Tuning an antibody against a cyanobacterial low-complexity protein

The target is a low-complexity protein from Cyanobacteriota: MTFPSHAALTKAELLDRYAKGDRNFEQSHLQDTDMQGVSLHGIDLSESILTHINFSGSDLRGADLGWADLSRANLEKVDFRGAILTRADLSYANLRGANLLKADLSLAKLDHTKLSGTIMPDGSVNQ

The starting antibody Fv, with each chain numbered sequentially: VH: QVQLVQSGAEVKKPGSSVKVSCKASGGSFSNDYMHWVRQAPGQGLEYLGYIYPYNGATNYNEKFKGRVTITADKSTSTAYMELSSLRSEDTAVYYCARDVNEPGQPRSQYWGQGTMVTVSS VL: DVVMTQSPLSLPVTLGQPASISCRSSQSLQLSIHRNALIWFQQRPGQSPRRLIYKAYRRDSGVPDRFSGSGSGTDFTLKISRVEAEDVGVYYCMQELKFPFTFGQGTKLEIK

Backbone model:
Amino acid sequence: MTFPSHAALTKAELLDRYAKGDRNFEQSHLQDTDMQGVSLHGIDLSESILTHINFSGSDLRGADLGWADLSRANLEKVDFRGAILTRADLSYANLRGANLLKADLSLAKLDHTKLSGTIMPDGSVNQ
Amino acid sequence: QVQLVQSGAEVKKPGSSVKVSCKASGGSFSNDYMHWVRQAPGQGLEYLGYIYPYNGATNYNEKFKGRVTITADKSTSTAYMELSSLRSEDTAVYYCARDVNEPGQPRSQYWGQGTMVTVSS
Amino acid sequence: DVVMTQSPLSLPVTLGQPASISCRSSQSLQLSIHRNALIWFQQRPGQSPRRLIYKAYRRDSGVPDRFSGSGSGTDFTLKISRVEAEDVGVYYCMQELKFPFTFGQGTKLEIK
């Protein structure tokens, strides 16, 4: 091991650990990673650096993304039902067509976030 | 380099209003929630409300319902808290606070220096 | 409103010794198995408050590692492993689960 384990995480390592039942990925560094179409429901990615991540089409139901940096992420059509996004930074993220039903967006940053067609936490469809 | 500078101390009569300003520098004013907290002399902290300047969304402590208004002017990077129908119990130091997270940097919270508002007859 | 109760309200501590401050909420602050909406603040004499701990246990930027938070649900603790002179001040817990956010009464830490 050449670096602290929580700071150095690859897509392959994450998916392998998740398949083995691991859910704790707090403070992970996954910026710029292609995570399109993955199933990660219930994952704890709180406080992670996820800038420019591509989660489009992924299942993140019940995920904990509180305090995460998701700025400029591609979240198009992500399933965020019941996800925790409190204090997450979603600035410049693409949430078009995402499903946020019953998600928690308290104090989340939304500057320039694309929300057309997004199902909002109360069930309304944005725009 | 993030800094919050509040307006100066005020002395007010019961029944009047006060408007405290909080000018931000550094960071992204529009994208940072601005919180307002007060502290009566010798007492603890009390939360008033917040504003998200990007879209103007506010939330107010119901204890102050109808008396507190929080606004933001993005062109001057300044938030305002107005408290009306002042009572002696509103004598306090009023603080603004701002949470800043910059890409690649640890999260930080910044507070204004406080504004003393004294309500006396 | 969620009521936050701190103890003790006054905490004299010998320099270099540990300190422990308790905070209890009238409702559970647990958002998830590993997440509690509890924040600790420090206010040094004559200064504005400073956030120390968020998520009940996570240190904010620039906070020394002698400060630690623990607890879940309704019972939370702030610990200082070795009190230094600069730690004098008042410590507040605050819940961030249910608006309006509410503070405990404060614990005044003094060097005896």

Every structure and binding outcome here is computed, and none has been measured.

The first step is heavy-chain Y33E. Tyr33, in CDR-H1, rests against the target's Leu107 and Ala108 and hydrogen-bonds to the Ala108 backbone. Computed binding goes down sharply, and the variant cannot be placed reliably on the target. A charged glutamate is probably a poor substitute for an aromatic ring on this nonpolar patch. The starting design remains the current lead.

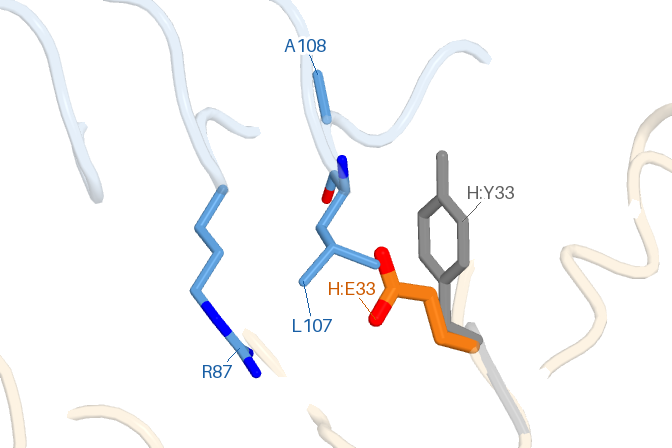
Heavy-chain Y33E laid onto the starting pose, with the old side chain gray, the new one orange, and target Arg87, Leu107 and Ala108 blue. Dashes in these pictures mark polar contacts in a single prediction; the description keeps to bonds found in a majority of the models.

Next comes light-chain R58T in CDR-L2. Arg58 forms salt bridges with the target's Glu26 and Glu47 and a hydrogen bond with Gln27. Predicted binding holds about level, and the change is not kept. Threonine makes no lasting contact, and nearby interactions lapse too, including the salt bridge from light-chain Lys55 to target Glu26. The contacts do not explain why these losses cost so little.

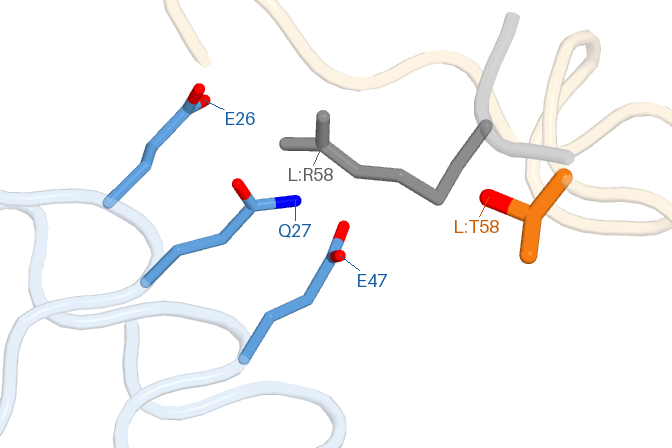
Light-chain R58T beside target Glu26, Gln27 and Glu47.

Light-chain E96Q alters a CDR-L3 glutamate that pairs with the target's Arg87 and leans on Leu107. The change is predicted to weaken binding, so Glu96 stays. Glutamine still hydrogen-bonds to Arg87 but loses the salt bridge and the leucine contact. Since the two side chains are nearly the same size, the missing charge is the likely cause.

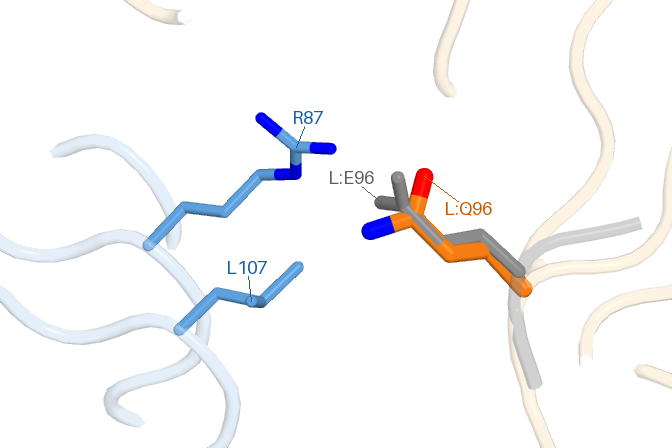
Light-chain E96Q with target Arg87 and Leu107.

Back in CDR-L2, light-chain Y57N replaces a tyrosine that hydrogen-bonds to the target's Glu26. Computed binding hardly moves, and the current lead stands. The shorter asparagine has no stable partner, and light-chain Arg58 loses its hydrogen bond to target Gln27. These bonds may add little, as often happens when water can satisfy the same groups.

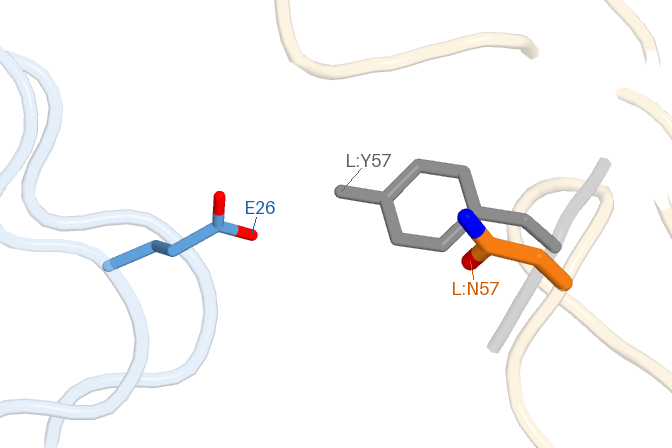
Light-chain Y57N near target Glu26.

The next step is heavy-chain N31D in CDR-H1. Asn31 touches the target's Lys109 and Asp111 and hydrogen-bonds to Ser91 and the Asp111 backbone. Predicted binding is essentially unchanged, and the variant is set aside. Asp31 keeps only the contact with Asp111, bringing like charges together, while heavy-chain Tyr52 gains a hydrogen bond to that same target residue. Gains and losses may roughly cancel.

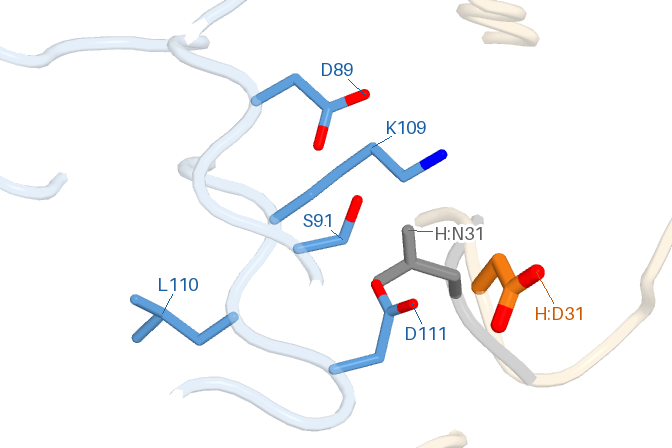
Heavy-chain N31D among target Ser91, Lys109 and Asp111.

Heavy-chain N31S and N55F arrive together. Asn31 has the contacts just described, while Asn55 in CDR-H2 has no consistent contact with the target. Computed binding goes up, and this variant becomes the current lead. Ser31 sits against the target's Asp111, and Phe55 covers Leu110. Heavy-chain Tyr52 and Tyr54 add contacts with target Asp111 and His112, respectively. Burying a leucine under an aromatic ring is a plausible benefit, but neither change is tested alone, so the credit belongs to the pair.

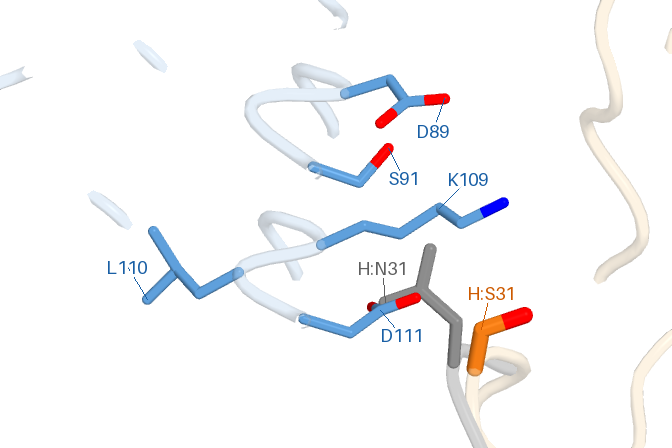
Heavy-chain N31S with target Ser91, Lys109, Leu110 and Asp111.

Another pair follows, heavy-chain Y33S and N101E. Tyr33 lies on the target's Leu107 and Ala108, and Asn101 in CDR-H3 uses its backbone to hydrogen-bond to Lys109. Together the changes are predicted to weaken binding greatly, and both are dropped. There is no dependable structure to inspect. Losing the tyrosine ring would fit the first step, although the new glutamate could also contribute.

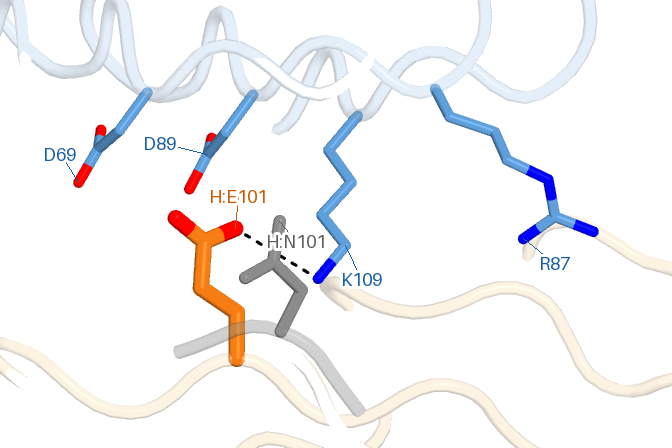
Heavy-chain N101E near target Arg87, Asp89 and Lys109.

Heavy-chain Y33E is now tried on the current lead, where Tyr33 still contacts the target's Leu107 and Ala108. Once again computed binding goes down steeply, with no trustworthy placement of the antibody, and tyrosine is retained. The changes at heavy-chain positions 31 and 55 apparently cannot make up for its packing and its hydrogen bond.

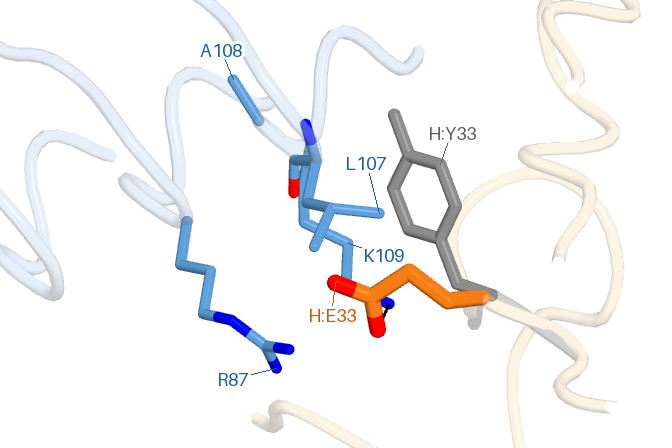
Heavy-chain Y33E with target Arg87, Leu107, Ala108 and Lys109.

Heavy-chain H35Y enlarges a CDR-H1 residue that also touches the target's Leu107. This is predicted to weaken binding, so His35 stays. Tyrosine touches the same leucine, and the contacts alone give no explanation. One possibility is that the bigger ring crowds its neighbours within the antibody.

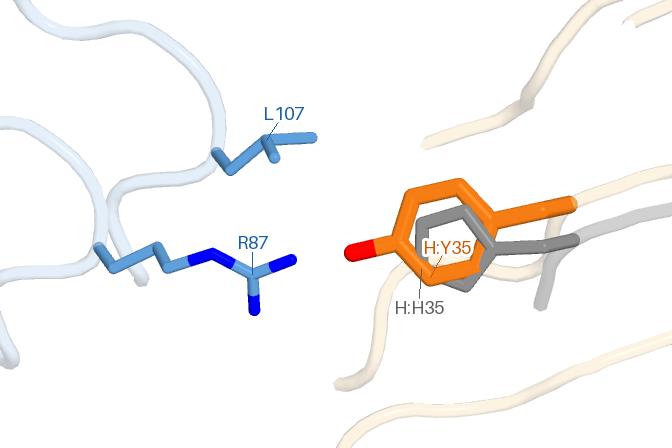
Heavy-chain H35Y beside target Arg87 and Leu107.

Light-chain D60F swaps a CDR-L2 aspartate that has no regular partner on the target. Computed binding goes up, and the change joins the current lead. Phe60 settles against the target's Trp67, while light-chain Arg51 gives up its contact with that residue. Phenylalanine probably suits the broad tryptophan ring, offering a nonpolar surface that aspartate cannot.

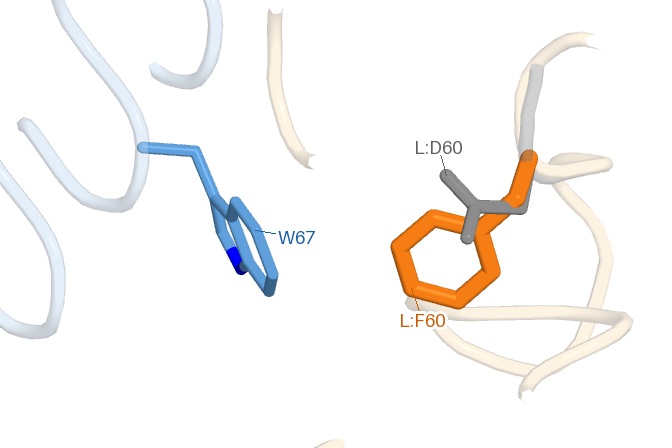
Light-chain D60F next to target Trp67.

The following step is light-chain R35N in CDR-L1. In the current lead, Arg35 makes a salt bridge with the target's Asp64 and a hydrogen bond with Thr86. The change is predicted to strengthen binding by a wide margin and is carried forward. Asn35 tucks against Asp64 and hydrogen-bonds to it. Light-chain His34 now reaches target Glu26 and Asp44, and light-chain Ile39 meets target Trp67, though heavy-chain Tyr52 loses its packing against target Leu110. The smaller side chain may let the whole loop sit more snugly, which could be worth more than the salt bridge.

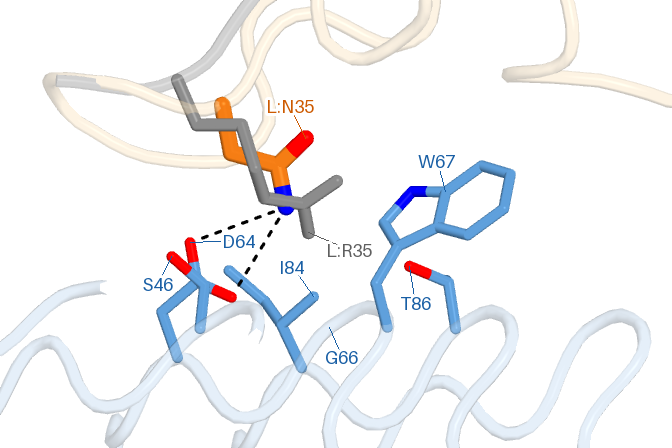
Light-chain R35N among target Asp64, Trp67, Ile84 and Thr86.

Heavy-chain Y33D returns to the tyrosine that covers the target's Leu107 and bonds to the Ala108 backbone. Computed binding goes down, leaving the current lead in place. Aspartate only grazes Leu107 and loses the hydrogen bond. Like glutamate and serine, it lacks the large ring this spot seems to need.

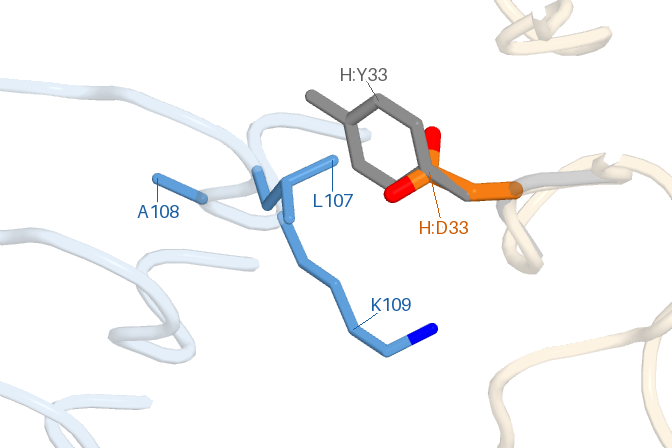
Heavy-chain Y33D with target Leu107, Ala108 and Lys109.

Light-chain H34T changes a CDR-L1 histidine that lies against the target's Asn24 and Glu26 and hydrogen-bonds to Asp44. Predicted binding stays about the same, and His34 is kept. Threonine loses Asn24 but preserves the Glu26 contact and the Asp44 bond, while heavy-chain Asn101 picks up a contact with target Lys109. A small polar residue appears able to do much of the histidine's job.

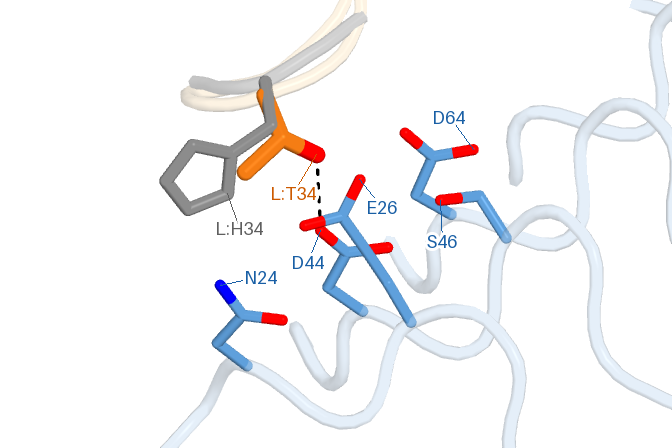
Light-chain H34T near target Asn24, Glu26 and Asp44.

Heavy-chain D99Q and light-chain F101M alter both CDR3 loops at once. Asp99 forms a salt bridge with the target's Arg87, and Phe101 presses on Leu107. The combination is predicted to weaken binding severely and is discarded. Gln99 touches target Trp67 instead of Arg87. Met101 still reaches Leu107, but light-chain Glu96 no longer does. Losing a charged partner for Arg87 echoes E96Q, though its effect cannot be separated from that of losing the phenylalanine.

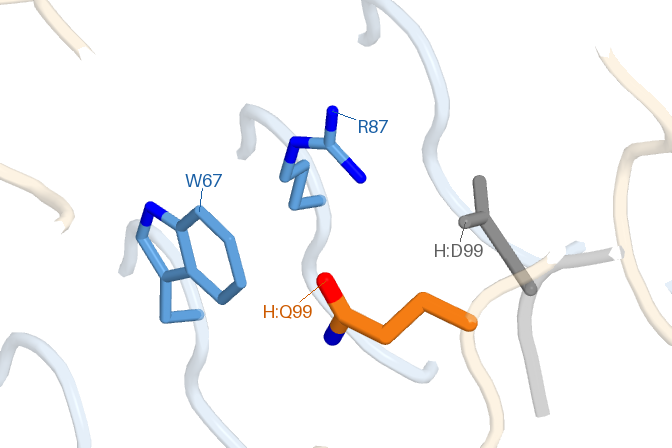
Heavy-chain D99Q with target Trp67 and Arg87.

Light-chain R58N revisits the arginine that bridges the target's Glu26 and Glu47 and bonds to Gln27. Computed binding goes down, so Arg58 stays. Asparagine manages only a hydrogen bond to Glu47. Lost charge cannot be the whole explanation, because threonine removed the same salt bridges with little effect. That step used an earlier lead, so the difference could lie in either the side chain or its surroundings.

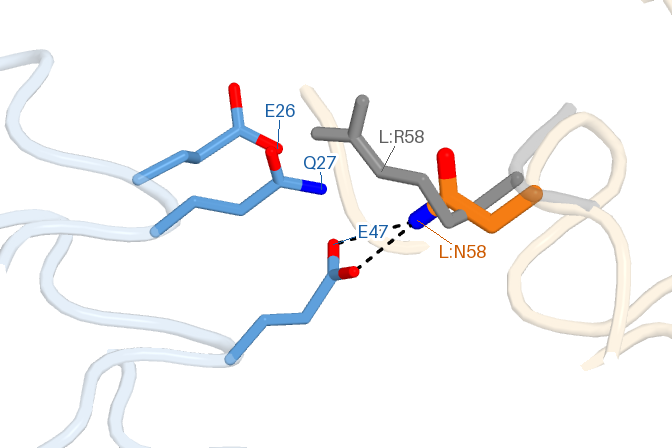
Light-chain R58N beside target Glu26, Gln27 and Glu47.

The best design overall carries heavy-chain N31S and N55F with light-chain R35N and D60F, and its predicted binding is far stronger than that of the start.

Its sequence is: VH: QVQLVQSGAEVKKPGSSVKVSCKASGGSFSSDYMHWVRQAPGQGLEYLGYIYPYFGATNYNEKFKGRVTITADKSTSTAYMELSSLRSEDTAVYYCARDVNEPGQPRSQYWGQGTMVTVSS VL: DVVMTQSPLSLPVTLGQPASISCRSSQSLQLSIHNNALIWFQQRPGQSPRRLIYKAYRRFSGVPDRFSGSGSGTDFTLKISRVEAEDVGVYYCMQELKFPFTFGQGTKLEIK

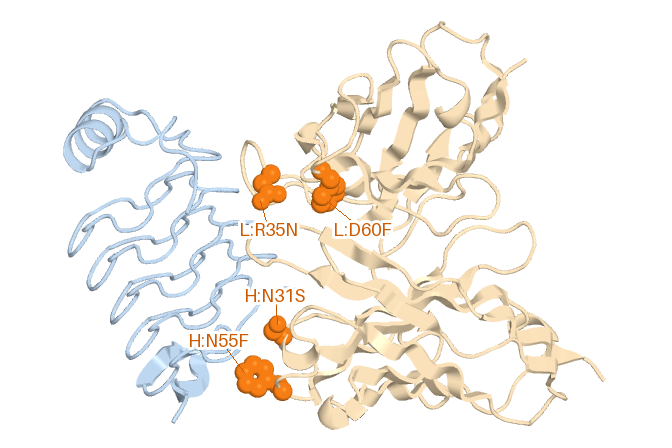
The whole final complex, with the target pale blue, the antibody pale orange, and side chains that differ from the start as orange spheres.

Against this target, the predictions favor aromatic rings on the exposed nonpolar residues. Heavy-chain Tyr33 on target Leu107 and Ala108 has the most support, followed by light-chain Phe60 on target Trp67. Heavy-chain Phe55 on target Leu110 is favored in combination with heavy-chain Ser31. The target's Arg87 appears to want acidic partners, namely light-chain Glu96 and, less certainly, heavy-chain Asp99. Near target Asp64, a compact asparagine at light-chain position 35 fares much better than a long arginine.

There is more freedom around target Glu26, where light-chain positions 34 and 57 each accept a smaller polar residue, although arginine remains the safer choice at light-chain position 58. The predictions argue against small or acidic replacements for heavy-chain Tyr33, against a bulky tyrosine at heavy-chain position 35, and against neutralizing the acids that meet the target's Arg87.